A leucine on a surface helix, with charged residues on either side, marks the middle of this site on an isochorismatase family protein from Actinospica.

The target sequence is: MATTLLLLDLQRGRLVAPRPVPGAARLIRVAGELLERARAAGVAIVHVRHGGVEGDPDVPGTPGWELYHPIIEGEHVLDAPDADAFAGTDLAALLPPRSIVLTAGLVSDVRVRATVLAGLRQGYEMRLVQGAHAAYDGGGRSAGEIVTRVELELEAAGTKLVNPHGRLF

The starting design, a 74-residue minibinder of two helices joined by a loop, is: LLSPAEERAAGRGLRKALRERARILAAFKREVARRGHRYDMNSDEDYDELQRLLAPMYREYRRGVRRAFRELRR

A model of the two together, with the target as the first chain:
Amino acid sequence: MATTLLLLDLQRGRLVAPRPVPGAARLIRVAGELLERARAAGVAIVHVRHGGVEGDPDVPGTPGWELYHPIIEGEHVLDAPDADAFAGTDLAALLPPRSIVLTAGLVSDVRVRATVLAGLRQGYEMRLVQGAHAAYDGGGRSAGEIVTRVELELEAAGTKLVNPHGRLF
Amino acid sequence: LLSPAEERAAGRGLRKALRERARILAAFKREVARRGHRYDMNSDEDYDELQRLLAPMYREYRRGVRRAFRELRR
């Protein structure tokens, strides 16, 4: 059972108009359900934010930078400067060594991918919630194809893919 | 710490797994096209149907990955 829920970059700039990721409405609901379940189970919750530069949908101080789901007392928020959320943050200090980390968020092929690979290298049992991460179309591939490609890559690297409706906590 | 031989074997295993990924994705795309249904990424029903199509492909892939890493540890 996971001891930490790690939510990556679930920010309004990529979840609501004008340019939401494909499947944003479903992702909002699934991530909200994960949050409710993690809170009920008393597990640690860490929210990561990206700080965009001029022209990005998530520039600090703008509405797009804000996390979509309300945060409650006792939850952690980290501002991560690199794709790998461990880099330049206190994330490792918040995780018990070699613990089970349940991961969800945006975007599958950048923040999610980099953070999961880094967690595996540092000895965590990284789990990725299927249906709780998303990407934009790109490189001649649909968003769905990109999501599936990342899941298969991360599983080959040692990540456990988990069903959002199974036992998580 | 892996020896140079173990590192080369791990690299071969991963490359084989990623080639299998390409075949599995191509098969999945063909099956989706054959069915002719427009899948809505916001729909739970459509997502669940796509996951049912992927499940056997994921199982085959997992066996291949496990086999590759068992061979590394020998």

All structures and changes in binding described here are computed, and none has been checked by measurement.

That leucine is the target's Leu152. At the start, binder residues Arg21 and Leu25 meet it from the first helix, and Tyr58 and Tyr61 from the second. The binder's connecting loop and nearby Asp44 reach a separate patch around the target's Arg26 and Arg29.

The first mutant, Asp44Glu, lengthens the binder side chain that forms salt bridges with both of those arginines. The prediction is a worse binder. No reliable bound structure emerges, so it is only a guess that the extra methylene carries the carboxylate out of position.

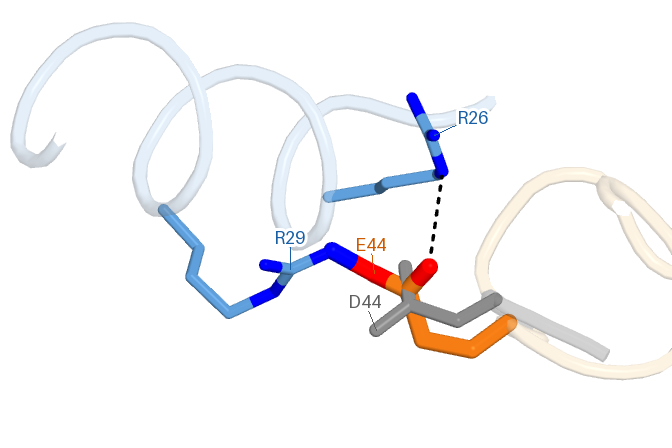
Asp44Glu beside target Arg26 and Arg29, with the old side chain gray, the new one orange and target residues blue. Here and below, any dashes link polar atoms that lie close in one sampled model; the description keeps to bonds found in a majority of the models.

Val65Gln replaces a valine of the second helix that just grazes target Ala156. Its expected effect is weaker binding. The mutant cannot be placed with confidence, though a longer, polar side chain may be a poor partner for alanine's methyl group.

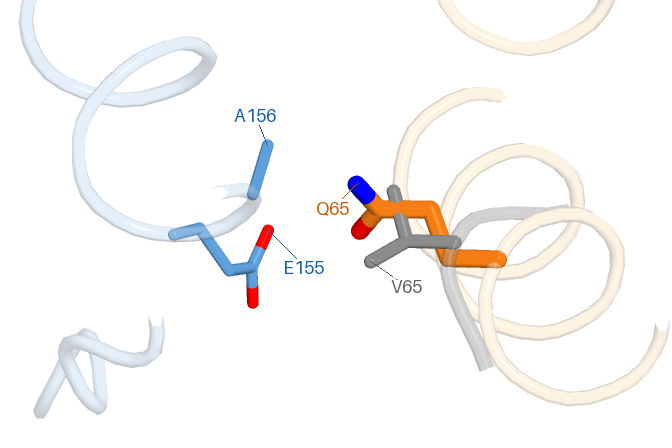
Val65Gln with target Glu155 and Ala156.

Leu54Met alters a leucine resting against target Thr148. Built into the starting design, it is predicted to loosen binding greatly. Again the bound arrangement is uncertain. Both residues are hydrophobic, so leucine's branched, less flexible shape may be what counts.

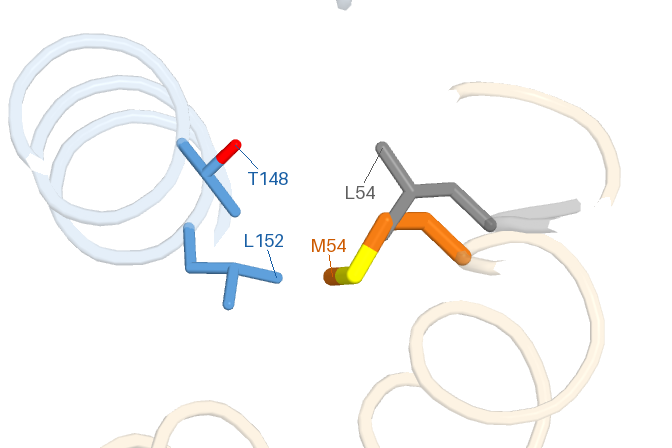
Leu54Met with target Thr148 and Leu152.

Arg21Gln removes an arginine that lies against target Arg149 and Leu152 and hydrogen bonds to the Arg149 backbone, despite the like charges. After this replacement, the target is expected to be bound far less well. There is no dependable structure to inspect, but losing arginine's reach may cost more than relieving the repulsion saves.

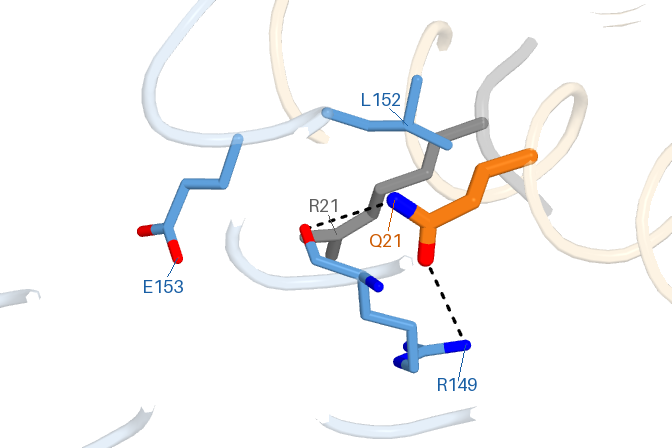
Arg21Gln with target Arg149, Leu152 and Glu153.

Glu60Thr changes a residue of the second helix that has no lasting contact with the target. The prediction is a far better binder, and this becomes the best design so far. Thr60 makes no steady contact either, but the first helix engages differently: Ile24 meets target Leu152, Phe28 meets target Gly144 and Glu145, and Arg21 gives up its packing and hydrogen bond. The benefit is presumably indirect, perhaps through how the helices settle together.

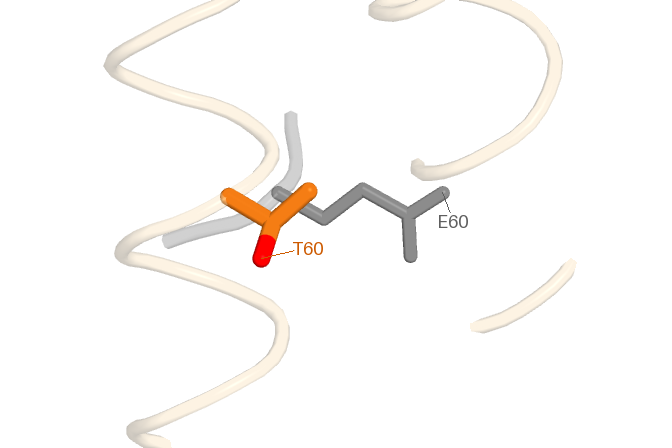
Glu60Thr, with no target residue near enough to draw.

Tyr39Pro, made with Thr60 in place, alters a loop residue that does not regularly touch the target. The computed effect is much weaker binding. Proline adds no contact of its own. Binder Arg38 gains a salt bridge to target Asp137 and Asn42 a hydrogen bond to the target's Arg26 backbone, but Leu25 leaves target Thr148 and Leu152, and Lys29 stops leaning on target Glu145. Proline's restricted backbone may reshape the loop at the first helix's expense.

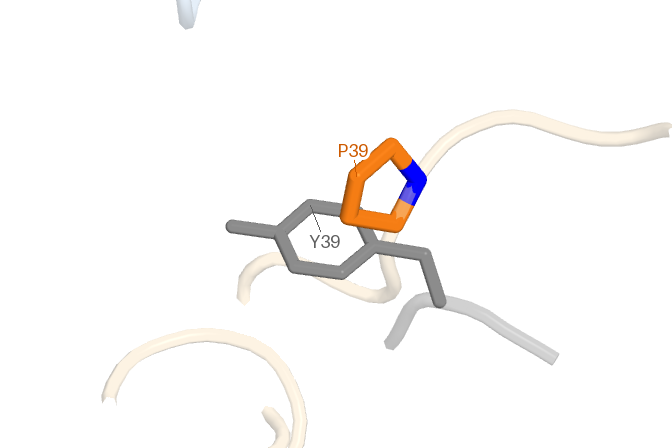
Tyr39Pro, with no target residue in drawing range.

Glu45Arg reverses a charge early in the second helix, at a position with no steady target partner. Introduced into the best design so far, it tightens predicted binding and is kept. The contacts are unchanged and do not explain the gain, although a longer-range electrostatic effect is possible.

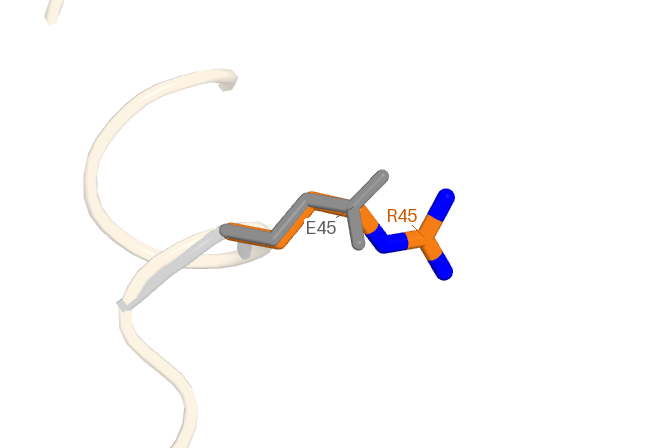
Glu45Arg, with no target residue close enough to show.

Leu72Ile swaps isomers near the binder's C-terminus, again outside the contact surface. With this replacement, the target is predicted to be bound far better, and Ile72 joins Thr60 and Arg45 in the best design so far. Ile72 itself stays off the target. Binder Leu1 now reaches target Leu120 and Arg121, and Leu14 reaches target Leu152. Arg21 escapes the like charge of target Arg149, while Ile24 and Leu25 let go of target Leu152 and Thr148, respectively. The altered branching may reseat the helices on the target.

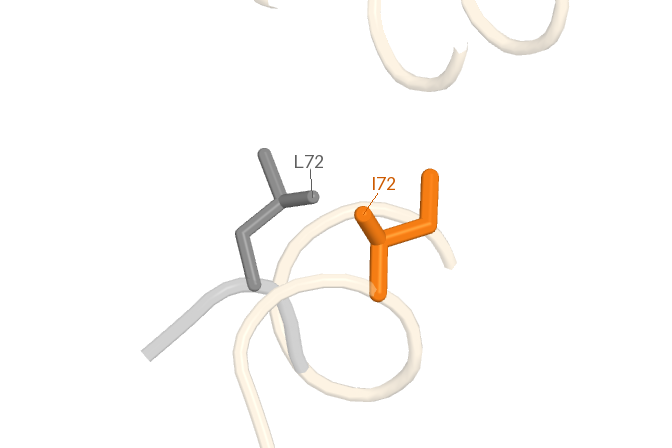
Leu72Ile, with no target residue near enough to draw.

Met41Pro replaces a loop methionine lying against target Pro22. It is predicted to be a neutral change, and methionine stays. The proline touches target Gly23 instead, and its backbone hydrogen bonds to target Arg26, which may roughly repay the lost contact.

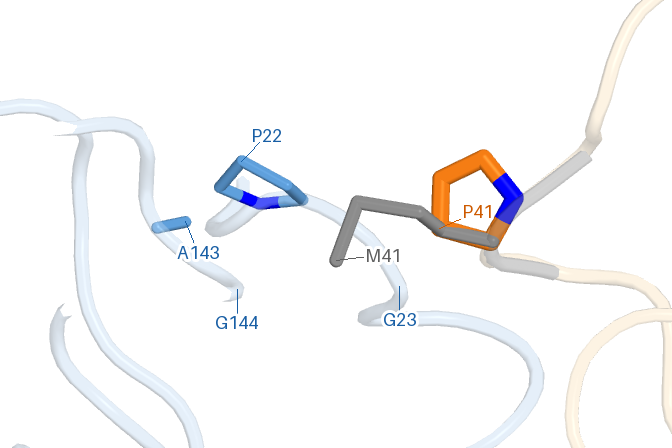
Met41Pro with target Pro22, Gly23, Ala143 and Gly144.

Tyr58His shrinks a ring that sits among target Thr148, Glu151, Leu152 and Leu161, with hydrogen bonds to Thr148 and Glu151. The expected effect is much weaker binding. Histidine retains only the Leu152 contact. Elsewhere, binder Arg21 loses a hydrogen bond to the target's Gly144 backbone, and Tyr61 leaves target Ala156. Histidine is probably too short to fill the space and reach the polar partners.

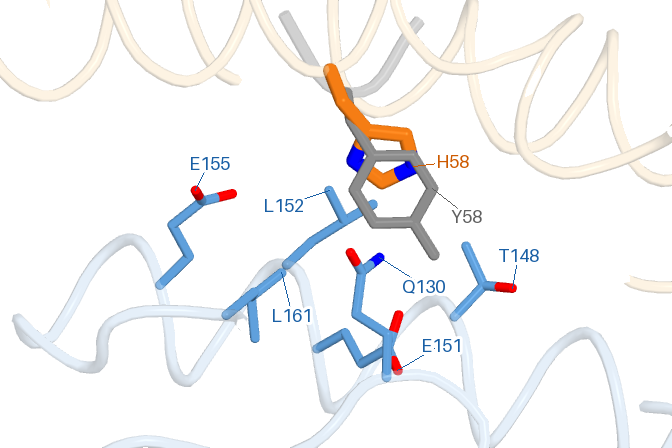
Tyr58His with target Thr148, Glu151, Leu152 and Leu161 among the residues drawn.

Phe69Ile removes an aromatic ring that covers target Ala156. Placed in the best design so far, it sharply loosens modelled binding. Isoleucine makes no steady contact, and the first helix shifts: Leu14, Leu18 and Arg21 lose contacts, while Ile24 picks up target Leu152 and Leu25 picks up target Thr148 and Arg149. Phenylalanine's reach may help hold the whole binder in position.

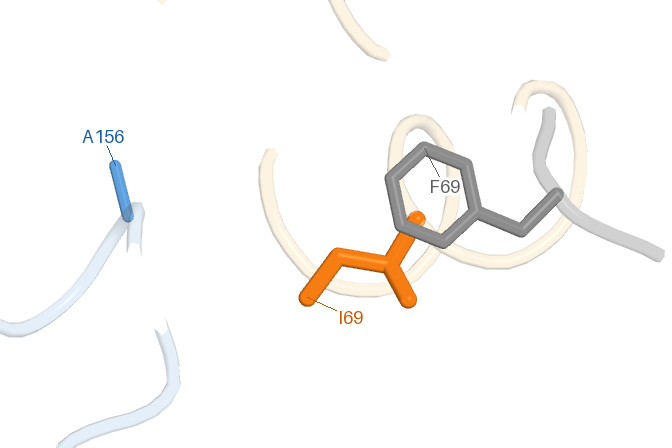
Phe69Ile with target Ala156, the old binder laid onto the new pose.

Tyr61Ile replaces a tyrosine that rests on target Leu152 and Ala156 and hydrogen bonds to the Leu152 backbone. Afterward, the target is expected to be bound about as well as before, and the replacement is not adopted. Isoleucine keeps only the packing against Leu152. Binder Val65 loses target Ala156, while Leu1 gains target Leu117 and Leu18 gains target Arg141. The hydrogen bond seems dispensable, or else these gains offset it.

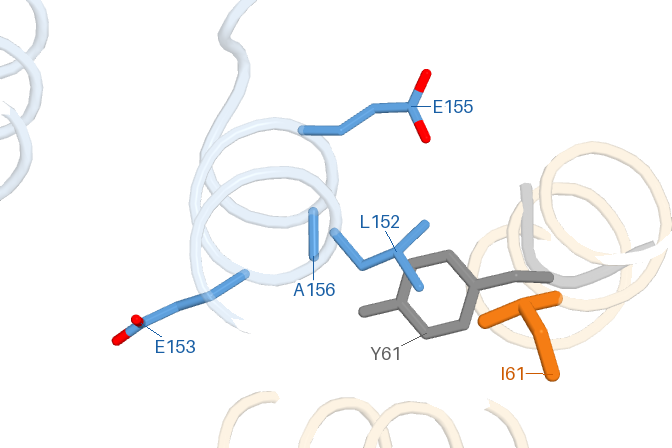
Tyr61Ile with target Leu152, Glu153, Glu155 and Ala156.

Tyr61Trp puts a larger ring in place of the same tyrosine over target Leu152 and Ala156. Predicted binding gets neither appreciably stronger nor weaker, so tyrosine remains. Tryptophan touches both residues without the backbone hydrogen bond, and binder Tyr58 loses its bond to target Thr148. Together, the variants suggest that position 61 mainly supplies hydrophobic cover for Leu152.

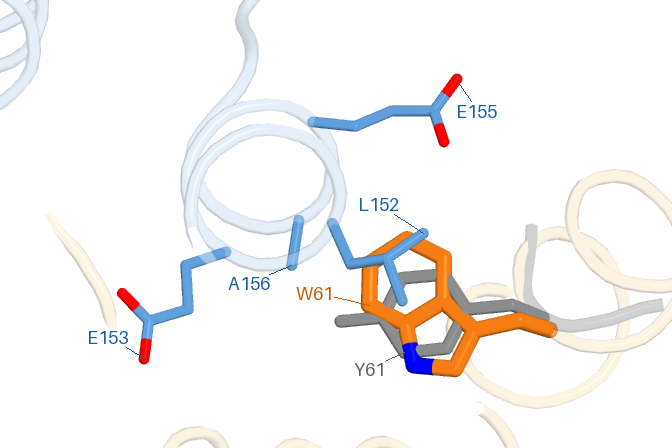
Tyr61Trp with target Leu152, Glu153, Glu155 and Ala156.

Leu14Ile moves the branch point of a side chain nestled against target Arg149 and Leu152. Built into the best design so far, it is computed to loosen binding greatly. Ile14 holds neither partner. Binder Leu1 leaves target Leu120 and Arg121, and Leu18 leaves target Arg149, while Arg21 and Ile24 move onto target Leu152 and Leu25 onto target Thr148. Branching next to the backbone probably spoils a fit that positions the first helix.

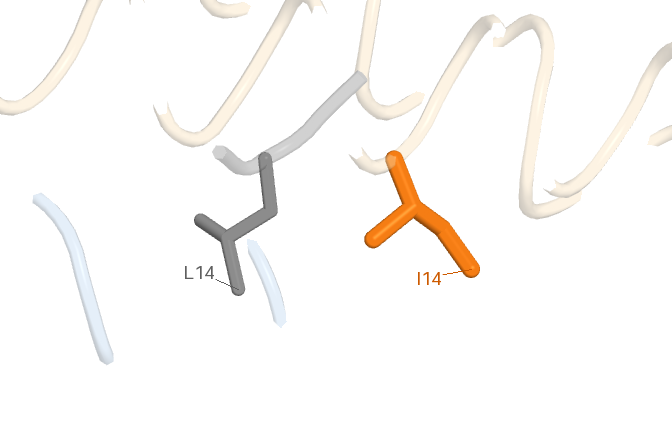
Leu14Ile, the old binder laid onto the new pose, with no target residue near enough to draw.

Leu1Phe enlarges the N-terminal residue, which contacts target Leu120 and Arg121. The prediction is a neutral change, and leucine is retained. Phenylalanine touches only Arg121, and a chain end may have enough freedom to accommodate either shape.

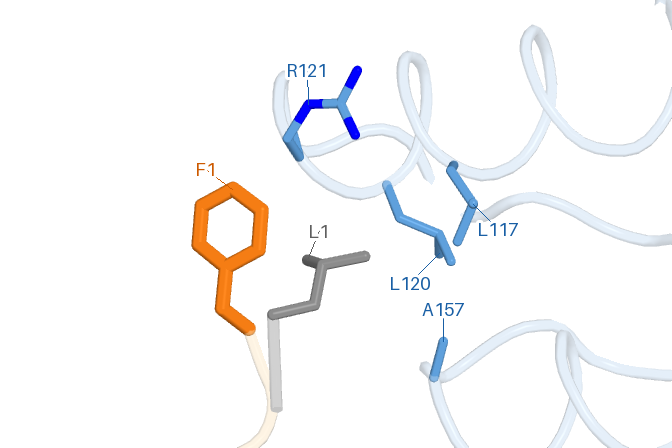
Leu1Phe with target Leu117, Leu120, Arg121 and Ala157.

Thr60Arg puts a long, positive side chain where threonine has no steady target contact. The modelled effect is much weaker binding. Arg60 finds no target partner either, but the contacts drift back toward those seen before Leu72Ile: binder Leu1 detaches, Leu14 yields target Leu152 to Ile24, and Arg21 again approaches target Arg149. Since glutamate and arginine both fare worse than threonine, compactness or neutrality may matter more here than the sign of the charge.

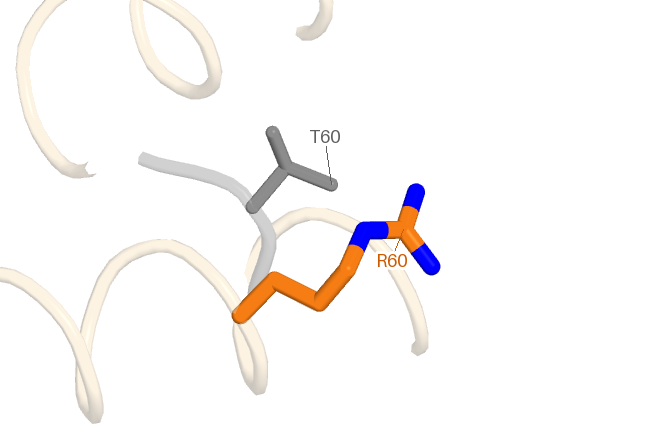
Thr60Arg, with no target residue close enough to show.

Leu2Ile alters a residue leaning on target Ala157. In the best design so far, it roughly preserves predicted binding and is not carried forward. Isoleucine only brushes target Ala156 and Ala157, while binder Leu1 gains target Leu117 and Tyr61 loses target Ala156. These small trades may cancel.

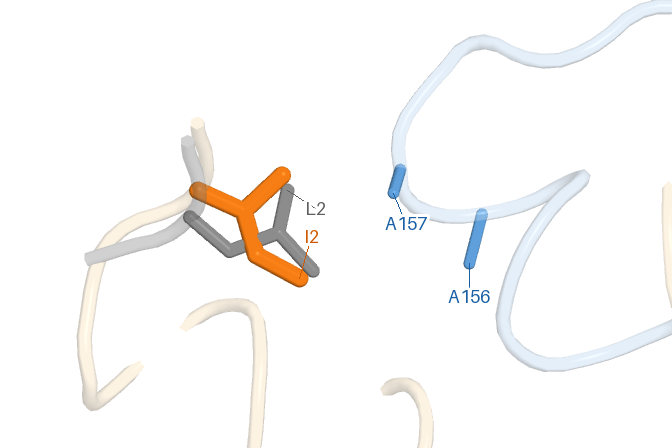
Leu2Ile with target Ala156 and Ala157.

Met41Gln puts a polar side chain in place of the methionine against target Pro22. Following this replacement, the target is expected to be bound about equally well, and methionine again stays. Glutamine skims target Pro22, Gly23 and Arg26, and binder Leu1 gains target Leu117. With proline also tolerated, methionine's own contact appears to contribute little.

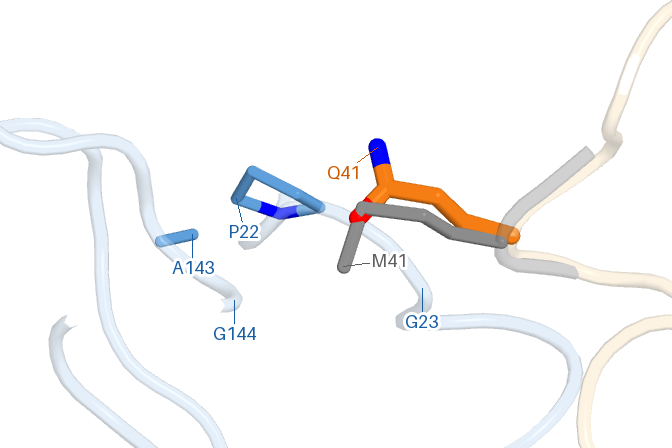
Met41Gln with target Pro22, Gly23, Ala143 and Gly144.

The best design overall carries Glu45Arg, Glu60Thr and Leu72Ile. It has a confidently modelled interface and is predicted to bind far better than the start.

Its sequence is: LLSPAEERAAGRGLRKALRERARILAAFKREVARRGHRYDMNSDRDYDELQRLLAPMYRTYRRGVRRAFREIRR

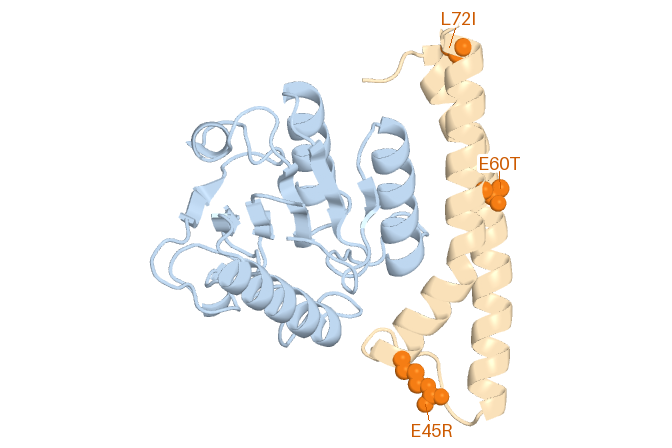
The final complex, with the target pale blue, the binder pale orange and the side chains that differ from the start as orange spheres.

The predictions favor a binder that covers the target helix from Gly144 to Ala156 with well-fitted hydrophobic side chains. On the binder, that means leucine at 14 against target Arg149 and Leu152, phenylalanine at 69 over target Ala156, and tyrosine at 58 for both packing and hydrogen bonding. Binder Leu18, Asn42, Tyr47 and Arg62 also line the interface but are untested. Mutants of the starting design support arginine at 21, aspartate at 44 facing the target's arginine patch, leucine at 54 and valine at 65, although the structural reasons are uncertain. Position 61 accepts several sizeable hydrophobic residues, and positions 1, 2 and 41 tolerate the replacements tried.

Away from the contact surface, the predictions favor arginine at 45, threonine at 60 and isoleucine at 72, so every gain comes from a residue with no steady hold on the target. They disfavor proline at 39, a long charged residue at 60, and shorter side chains at 58 and 69. They also warn against assuming that similar residues are interchangeable: the same leucine-to-isoleucine replacement is computed to help greatly at 72, harm greatly at 14 and make little difference at 2.